The antibody Fv described here covered a surface of the XisI protein from Gammaproteobacteria that consisted mostly of β-strands, with a short helical stretch beside them. Hydrophobic side chains lay there among acidic residues, glutamines and arginines. All structures and outcomes were computed rather than measured, with each effect judged by comparing predicted interfaces.

Target sequence: MQHIEQYLMSCRELTAFCSQNGWIDKDTLCYEILEENDHHVIAFVQFDEIIMEGSGRIAGRIPCQGRLCLTLDRFGQVSRAELL

Starting design: VH: EVQLLESGGGLVQPGGSLRLSCAASGFTFSSDAMSWVRQAPGKGLEWVSSILPSGSSTYYADSVKGRFTISRDNSKNTLYLQMNSLRAEDTAVYYCARRPNISVGSNRGRPVWGQGTTVTVSS VL: QAVLTQPASLSASPGASASLTCTLRSGISVGDYIMYWYQQKPGSPPQYLLRYYSDSAKQQGSGVPSRFSGSKDASANAGILLISGLQSEDEADYYCMIRLSIVLVFGGGTKLTVL

The two are predicted to dock like this:
Amino acid sequence: MQHIEQYLMSCRELTAFCSQNGWIDKDTLCYEILEENDHHVIAFVQFDEIIMEGSGRIAGRIPCQGRLCLTLDRFGQVSRAELL
Amino acid sequence: EVQLLESGGGLVQPGGSLRLSCAASGFTFSSDAMSWVRQAPGKGLEWVSSILPSGSSTYYADSVKGRFTISRDNSKNTLYLQMNSLRAEDTAVYYCARRPNISVGSNRGRPVWGQGTTVTVSS
Amino acid sequence: QAVLTQPASLSASPGASASLTCTLRSGISVGDYIMYWYQQKPGSPPQYLLRYYSDSAKQQGSGVPSRFSGSKDASANAGILLISGLQSEDEADYYCMIRLSIVLVFGGGTKLTVL
Repeated sequence: MQHIEQYLMSCRELTAFCSQNGWIDKDTLCYEILEENDHHVIAFVQFDEIIMEGSGRIAGRIPCQGRLCLTLDRFGQVSRAELL
Repeated sequence: EVQLLESGGGLVQPGGSLRLSCAASGFTFSSDAMSWVRQAPGKGLEWVSSILPSGSSTYYADSVKGRFTISRDNSKNTLYLQMNSLRAEDTAVYYCARRPNISVGSNRGRPVWGQGTTVTVSS
Repeated sequence: QAVLTQPASLSASPGASASLTCTLRSGISVGDYIMYWYQQKPGSPPQYLLRYYSDSAKQQGSGVPSRFSGSKDASANAGILLISGLQSEDEADYYCMIRLSIVLVFGGGTKLTVL
């Protein structure tokens, strides 16, 4: 479980769940495991997307969610991620 | 084995303050997000506030924003809710709720609620 | 507009089935969310029943009888709690909940009466 959390905190694949080209608020990141076995984990991930104005002020926050399939290596560490 | 015990409720006049506590045991408190949820007499459940395990990030319902402050002391396994400028509509049973960020299949990952502490705001 | 809408009350006979609905407002699809269900009896805190994302991603709460099950009706944009073989102890308030990131959103609750 720690490997999954650590991977998600630095995961670039999360940007695909944004509805606009906003900033991911990592402090709102949470997840639940929908399915797991020795080979993969399907994680349901949620976070807020922050939309910035040209002035640098926050224009809005958008709740985002999505699923990732995380492939595990023989040591149980995440070796790759795939959007679902 | 997982237990949440709320305390600090009571009778207070409008404009007053109360501090609620939630003592946690049976799990790694510092790894879980925590929430306060309230229920007014004869009414449904209303989310009040959440705090993340990473410490400083806090979130509030619009109805309490600016008046309530959620905090945690991970060294004491305790969640707090400081309630200021109380109003009659804040009268409710307040529940402490665990929001785990771990596997659905784990008993450690199940939602858990405390027994509640009653806050009454009345003249 | 409320995010989650539940009927205020529902009655059913012992031994029958009750289908409790939790409808998401326009613009939010039930298919995108994990639906949580809670039971509350008078004088007690809410008790977790189950959560449902899909038939392959769901969880029954510990000690919750198998006659409780979850599903979704995509055409109605609703989560469904099915209680089969109704017993008198199933008389309670039932709440649905979803998470919108860090915010918990509850339905208004359904009072189930077993007559």

Numbering runs sequentially along each chain. Antibody residues are marked VH or VL, and unmarked residues belong to the target.

In the starting design, CDR-H2 met the helical residues D27 and T28, while CDR-H3 lay against Y31 and I33 on a strand. VL covered the hydrophobic pair L34 and F44 and made polar contacts with E32, Q46, D48, Q65 and R67. Each candidate was built on the best design so far and compared with it.

## Candidate 1: VH P53K and VH V104I

The sequence containing VH P53K and VH V104I was predicted to bind the target more tightly. In CDR-H2, a proline with no stable contact gave way to a lysine that formed a salt bridge with E5. In CDR-H3, the valine had rested against I33; the larger isoleucine kept that contact, reached L34 and added a backbone-to-backbone hydrogen bond with I33. Either replacement could have supplied the benefit, and both were carried forward.

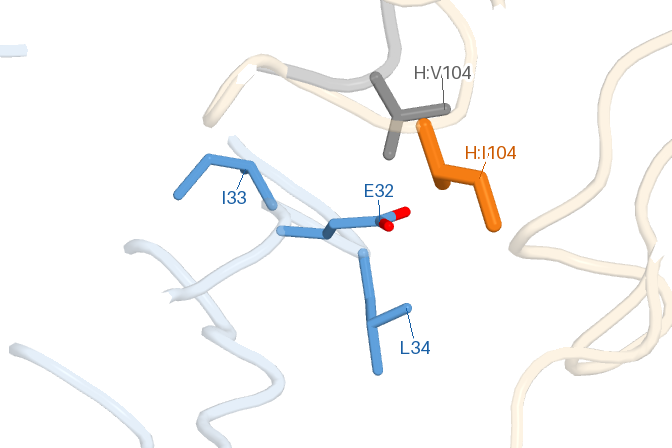
VH V104I beside E32, I33 and L34, with the old side chain gray, the new one orange and the target residues blue. Each close-up shows one of several predicted models, with close polar atoms joined by dashes; the text counts only contacts that most of the models share.

## Candidate 2: VH Y59S and VL Y33N

Together, VH Y59S and VL Y33N amounted to a predicted setback. The CDR-H2 tyrosine had leaned on T28, whereas serine found no lasting partner. In CDR-L1, asparagine exchanged the other tyrosine's packing against Q65 for a hydrogen bond. Packing also disappeared between VH N101 and Y31 and between VL S101 and F47. Removing the rings may have cost more surface contact than new hydrogen bonds could repay, and the pair was dropped.

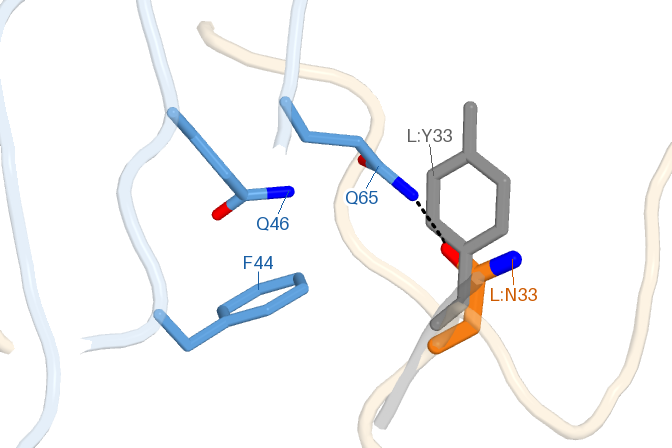
VL Y33N with target residues F44, Q46 and Q65.

## Candidate 3: VH I102S

VH I102S was a computed gain for binding. This CDR-H3 isoleucine had only grazed M1 and the strand from Y31 to I33. With serine, the backbone hydrogen-bonded to that of I33, while VH S103 bonded to E36 and VH I104 settled against E32. The smaller side chain probably let the loop fit the strand more closely. The replacement was kept.

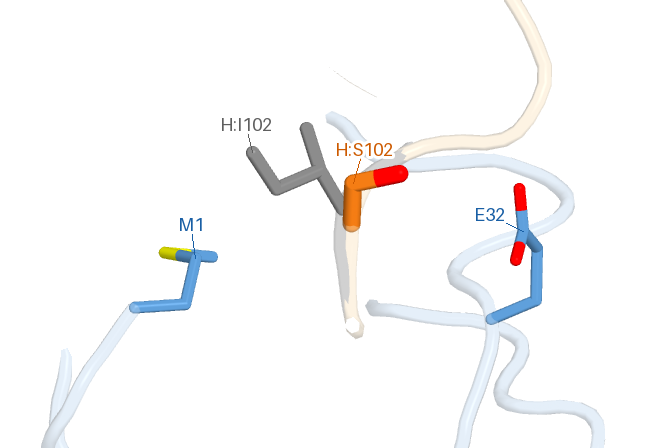
VH I102S with target residues M1 and E32.

## Candidate 4: VL S56G

With VL S56G, the modelled tightness of binding was essentially unchanged. Serine at this CDR-L2 position had merely brushed L34, and glycine did the same, so the side chain apparently contributed little. The serine stayed.

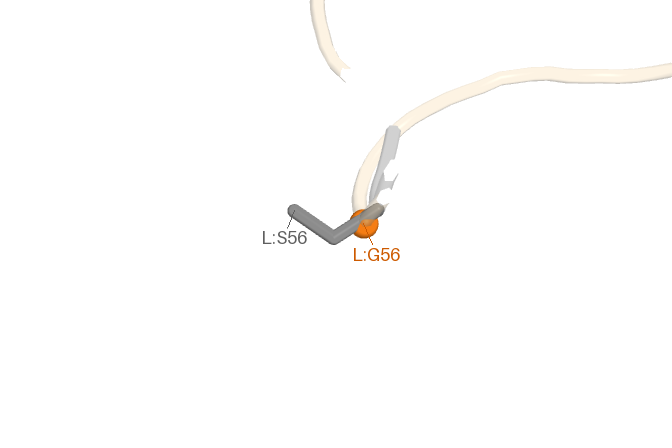
VL S56G, with no target residue near enough to be drawn.

## Candidate 5: VL D32T

The prediction for VL D32T was a setback. The CDR-L1 aspartate had lain against Q65, but threonine made only glancing contact with Q65 and F44, and VL Y53 lost its packing against F44. Threonine branches close to the backbone, which may have disturbed the fit of the neighboring loops. Aspartate was retained.

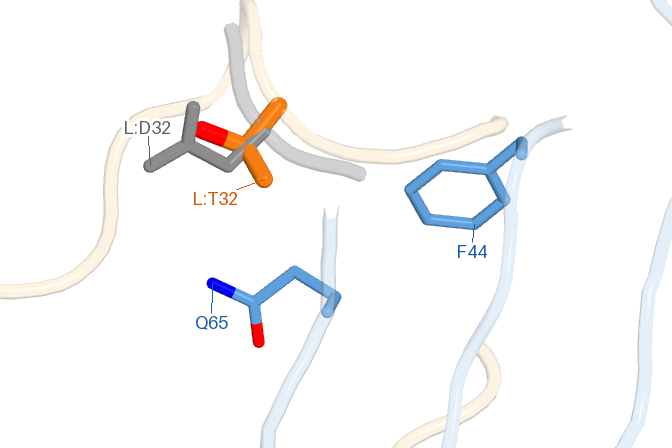
VL D32T with target residues F44 and Q65.

## Candidate 6: VL S101G

VL S101G was a large loss for predicted binding. In CDR-L3, the serine had fitted against F47 and hydrogen-bonded to D48. Glycine did neither and only skimmed C30 and Q46. A hydroxyl is a good partner for a carboxylate, so its removal probably mattered, and glycine may also have made the loop more flexible. The candidate was rejected.

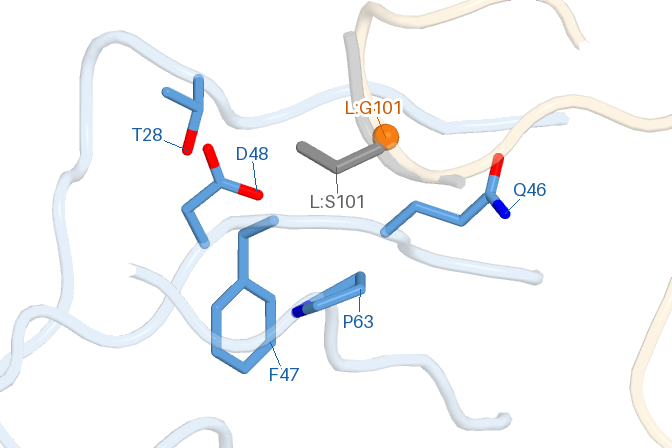
VL S101G among T28, Q46, F47, D48 and P63.

## Candidate 7: VL Y36P and VL R99H

The sequence containing VL Y36P and VL R99H bound more tightly in the prediction. The CDR-L1 tyrosine had by now been only marginally in touch with E32, and proline made no stable contact. In CDR-L3, histidine preserved the arginine's backbone hydrogen bond to Q46.

The new bonds appeared elsewhere: from VH R99 to Q46, from the VH I104 backbone to E32, and from VL S101 to the D48 backbone. VH N101 lost contact with C30. This suggested an indirect adjustment of the loops that could not be assigned to either replacement alone. Both were carried forward.

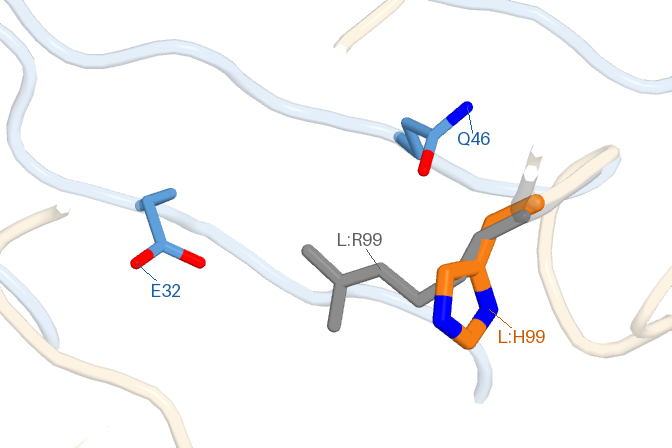
VL R99H with target residues E32 and Q46.

## Candidate 8: VH L52S

VH L52S came out as a computed improvement. The CDR-H2 leucine had covered D27 and T28; serine stayed against D27 and hydrogen-bonded to it. Next door, VH K53 gave up its salt bridge with E5, lay against D27 and bonded to the backbones of D27 and L29. A small polar residue seemed to suit this acidic spot, even though VH Y59 lost its packing against T28 and VL D32 against Q65. The serine joined the best design so far.

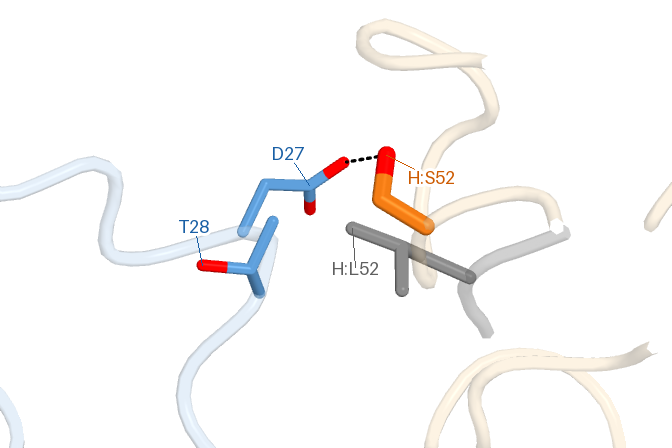
VH L52S with target residues D27 and T28.

## Candidate 9: VL I34R

VL I34R was a predicted loss for binding. Like the CDR-L1 isoleucine, arginine lay against E32 and F44, and it added a salt bridge with E32. However, CDR-H3 rearranged its contacts, gaining some but losing the bond from VH S102 to E32 and the backbone pairing of VH I104 with I33. That shift, or the cost of placing a charge beside F44, may have outweighed the salt bridge. Isoleucine stayed.

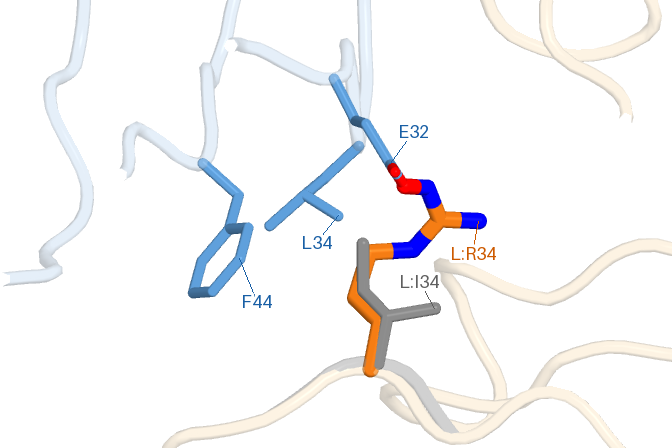
VL I34R with target residues E32, L34 and F44.

## Candidate 10: VH Y59R and VH S102T

The sequence containing VH Y59R and VH S102T was expected to bind about as tightly as the best design so far. The tyrosine by now packed against and hydrogen-bonded to D48 and R61; arginine offered a salt bridge with D48 instead. Threonine lost the serine's bond to E32 but extended the backbone pairing from I33 to Y31. These exchanges appeared to balance, and neither was adopted.

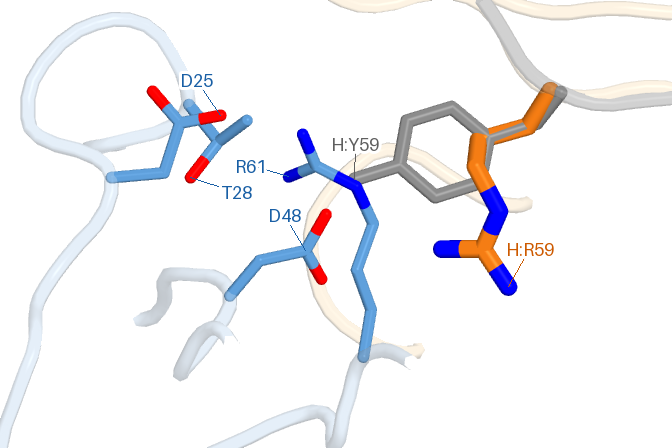
VH Y59R among D25, T28, D48 and R61.

## Candidate 11: VL Y33Q and VL Y53E

In sum, VL Y33Q with VL Y53E was a neutral change in the prediction. Glutamine lost the CDR-L1 tyrosine's hydrogen bond and packing with Q65, although the VL D32 backbone picked up a bond to that residue. In CDR-L2, the tyrosine had spanned L34, F44 and R67 and bonded to R67. Glutamate kept the L34 contact and formed a salt bridge with R67, which plausibly compensated for the missing ring. Both tyrosines remained.

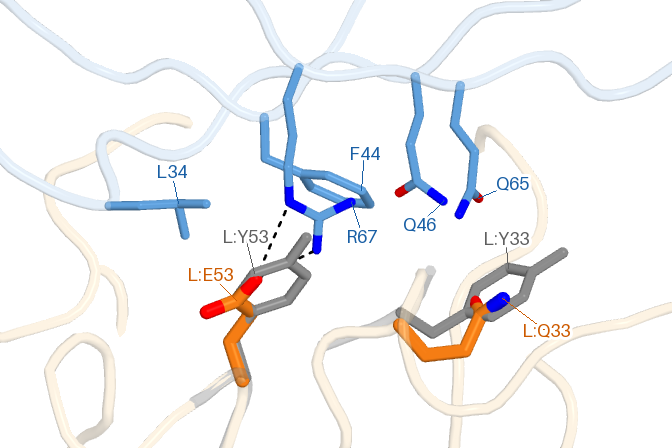
VL Y53E and VL Y33Q among L34, F44, Q46, Q65 and R67.

## Candidate 12: VL Y53Q and VL A57I

The CDR-L2 pair VL Y53Q and VL A57I was a loss for modelled binding. Glutamine held none of the tyrosine's contacts with L34, F44 or R67, while isoleucine touched L34 as alanine had. VH S102 also lost its bond to E32. Glutamine had neither a ring nor a negative charge to offer R67, a likely explanation, though crowding by isoleucine could not be excluded. The pair was discarded.

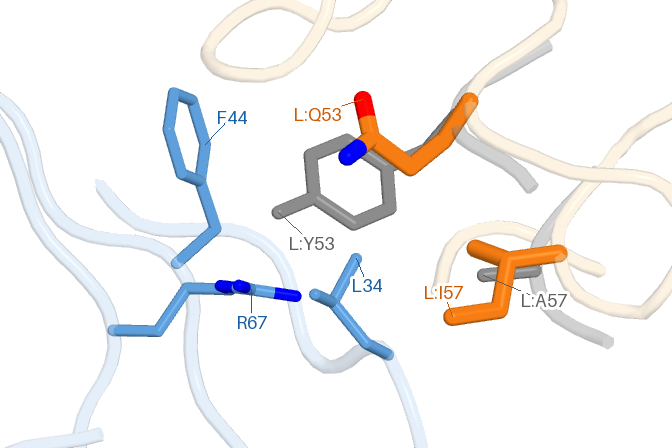
VL Y53Q and VL A57I with L34, F44 and R67.

## Candidate 13: VH K53R and VH Y59R

The sequence containing VH K53R and VH Y59R bound with about the same predicted tightness. VH R53 kept the lysine's bond to the L29 backbone but traded the D27 contacts for a salt bridge with E5. VH R59 again paired with D48 in place of the tyrosine's broader hold on D48 and R61. The salt bridges seemed only to replace what was lost, and the candidate was not taken forward.

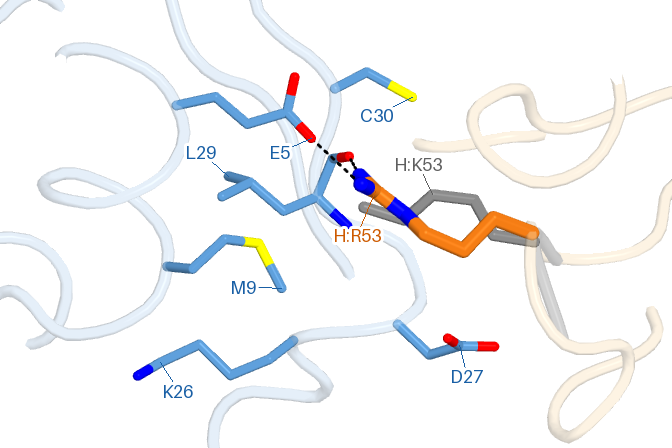
VH K53R among E5, M9, K26, D27, L29 and C30.

## Candidate 14: VH S102I and VL L100T

The computed result for VH S102I with VL L100T was a setback. Isoleucine lost the serine's hydrogen bond to E32 and its backbone pairing with I33. In CDR-L3, threonine met P63 as leucine had, although VL S101 lost P63 and gained T28. Candidate 3 made the isoleucine the likelier cause, without clearing the threonine. Neither was kept.

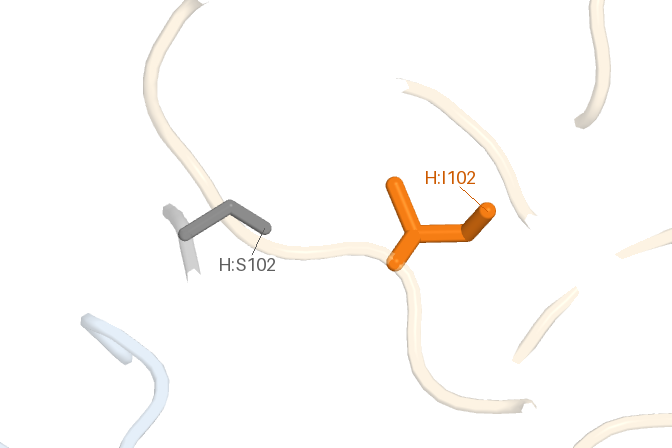
VH S102I, with the old binder laid onto the new pose and no target residue near enough to be drawn.

## Candidate 15: VH S57R

VH S57R was predicted to be binding-neutral. The CDR-H2 serine had hydrogen-bonded to D25 and R61. Arginine instead stretched along T28 and R61, bringing like charges close together. The added packing may have offset both the repulsion and the lost bonds. Serine was retained.

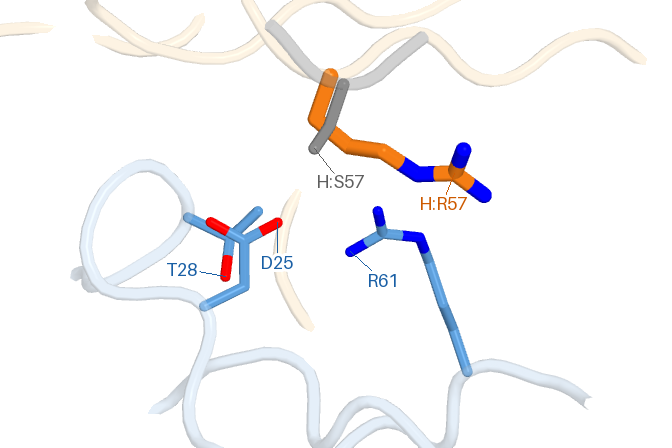
VH S57R with target residues D25, T28 and R61.

## Candidate 16: VH R108A

With VH R108A, the Fv was computed to bind about as tightly as before. Neither arginine nor alanine at this CDR-H3 position made a lasting contact with the target, which probably explained the indifference. The replacement was not adopted.

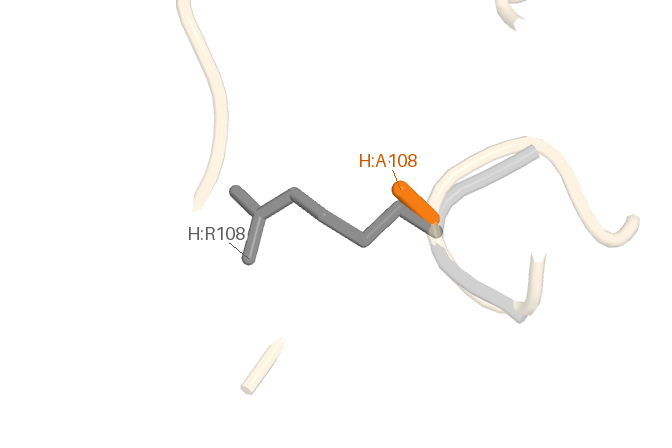
VH R108A, with no target residue close enough to appear.

## Candidate 17: VH S102I and VL I102P

VH S102I combined with VL I102P was a predicted setback. This time the CDR-H3 isoleucine kept the backbone bond with I33, though the bond to E32 was lost. In CDR-L3, proline gave up the packing that isoleucine had provided against T28. VH Y59 also lost part of its hold on D48 and R61, and VL I34 left F44. Either replacement could have contributed, and both were dropped.

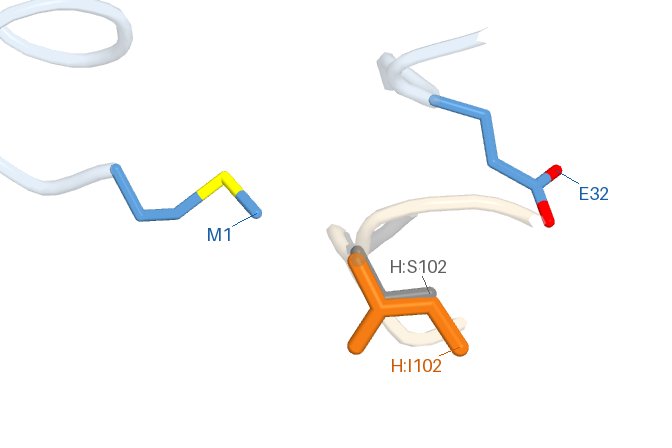
VH S102I with target residues M1 and E32.

## Candidate 18: VH S102V and VL Y33H

VH S102V with VL Y33H was binding-neutral in the model. Valine lost the bond to E32 but preserved the backbone pairing with I33, and histidine kept the tyrosine's hydrogen bond to Q65 without its packing. The tolerance of valine suggested that modest size mattered more than a hydroxyl at VH position 102. The best design so far was left unchanged.

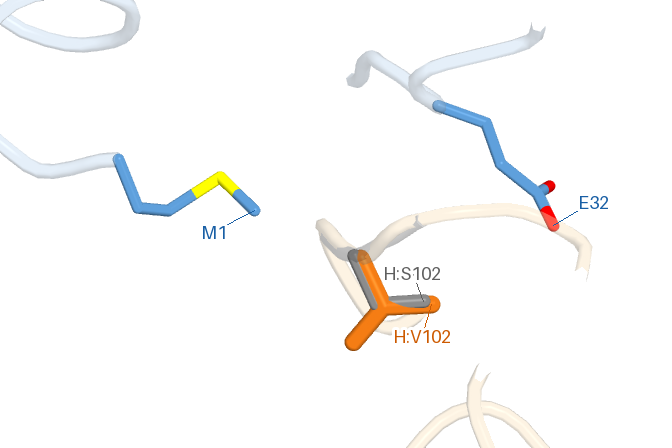
VH S102V with target residues M1 and E32.

## The final design and what the target favored

The best design overall was candidate 8, which carried VH L52S, VH P53K, VH I102S, VH V104I, VL Y36P and VL R99H. Its predicted binding was far better than that of the starting design, and its interface was modelled with confidence.

Final design: VH: EVQLLESGGGLVQPGGSLRLSCAASGFTFSSDAMSWVRQAPGKGLEWVSSISKSGSSTYYADSVKGRFTISRDNSKNTLYLQMNSLRAEDTAVYYCARRPNSSIGSNRGRPVWGQGTTVTVSS VL: QAVLTQPASLSASPGASASLTCTLRSGISVGDYIMPWYQQKPGSPPQYLLRYYSDSAKQQGSGVPSRFSGSKDASANAGILLISGLQSEDEADYYCMIHLSIVLVFGGGTKLTVL

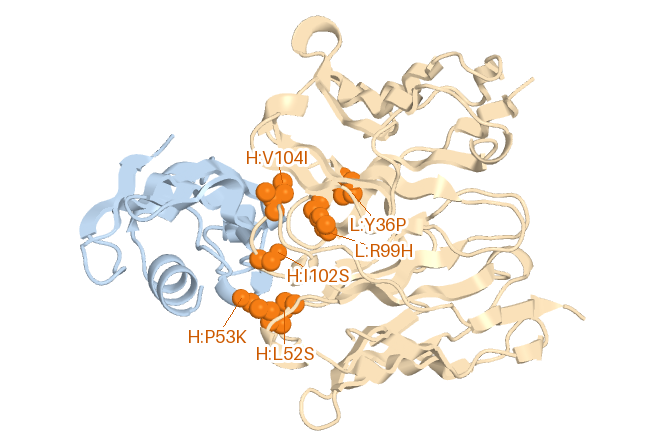
The whole final complex, with the target pale blue, the binder pale orange and the side chains that differ from the start as orange spheres.

In VH, the predictions favored small residues where the loops met the target's backbone. Serine at VH 52 bonded to D27, supported by VH K53, VH S54 and VH S56. Serine at VH 102 paired with the I33 backbone, and threonine or valine was tolerated there in combined replacements. Isoleucine at VH 104 reached L34, though its benefit was never isolated. Tyrosine or arginine at VH 59 engaged D48.

In VL, the predictions favored serine at position 101 facing D48, aspartate over threonine at VL 32, and hydrophobic isoleucine at VL 34 beside F44. VL 53 appeared to need a side chain that could engage both L34 and R67, as tyrosine and glutamate did.

The choices to avoid were glycine at VL 101 above all, then leucine at VH 52, isoleucine at VH 102 and arginine at VL 34. An added salt bridge was no reliable route to tighter predicted binding; close fit and hydrogen bonds to the target's backbone accompanied the gains more consistently.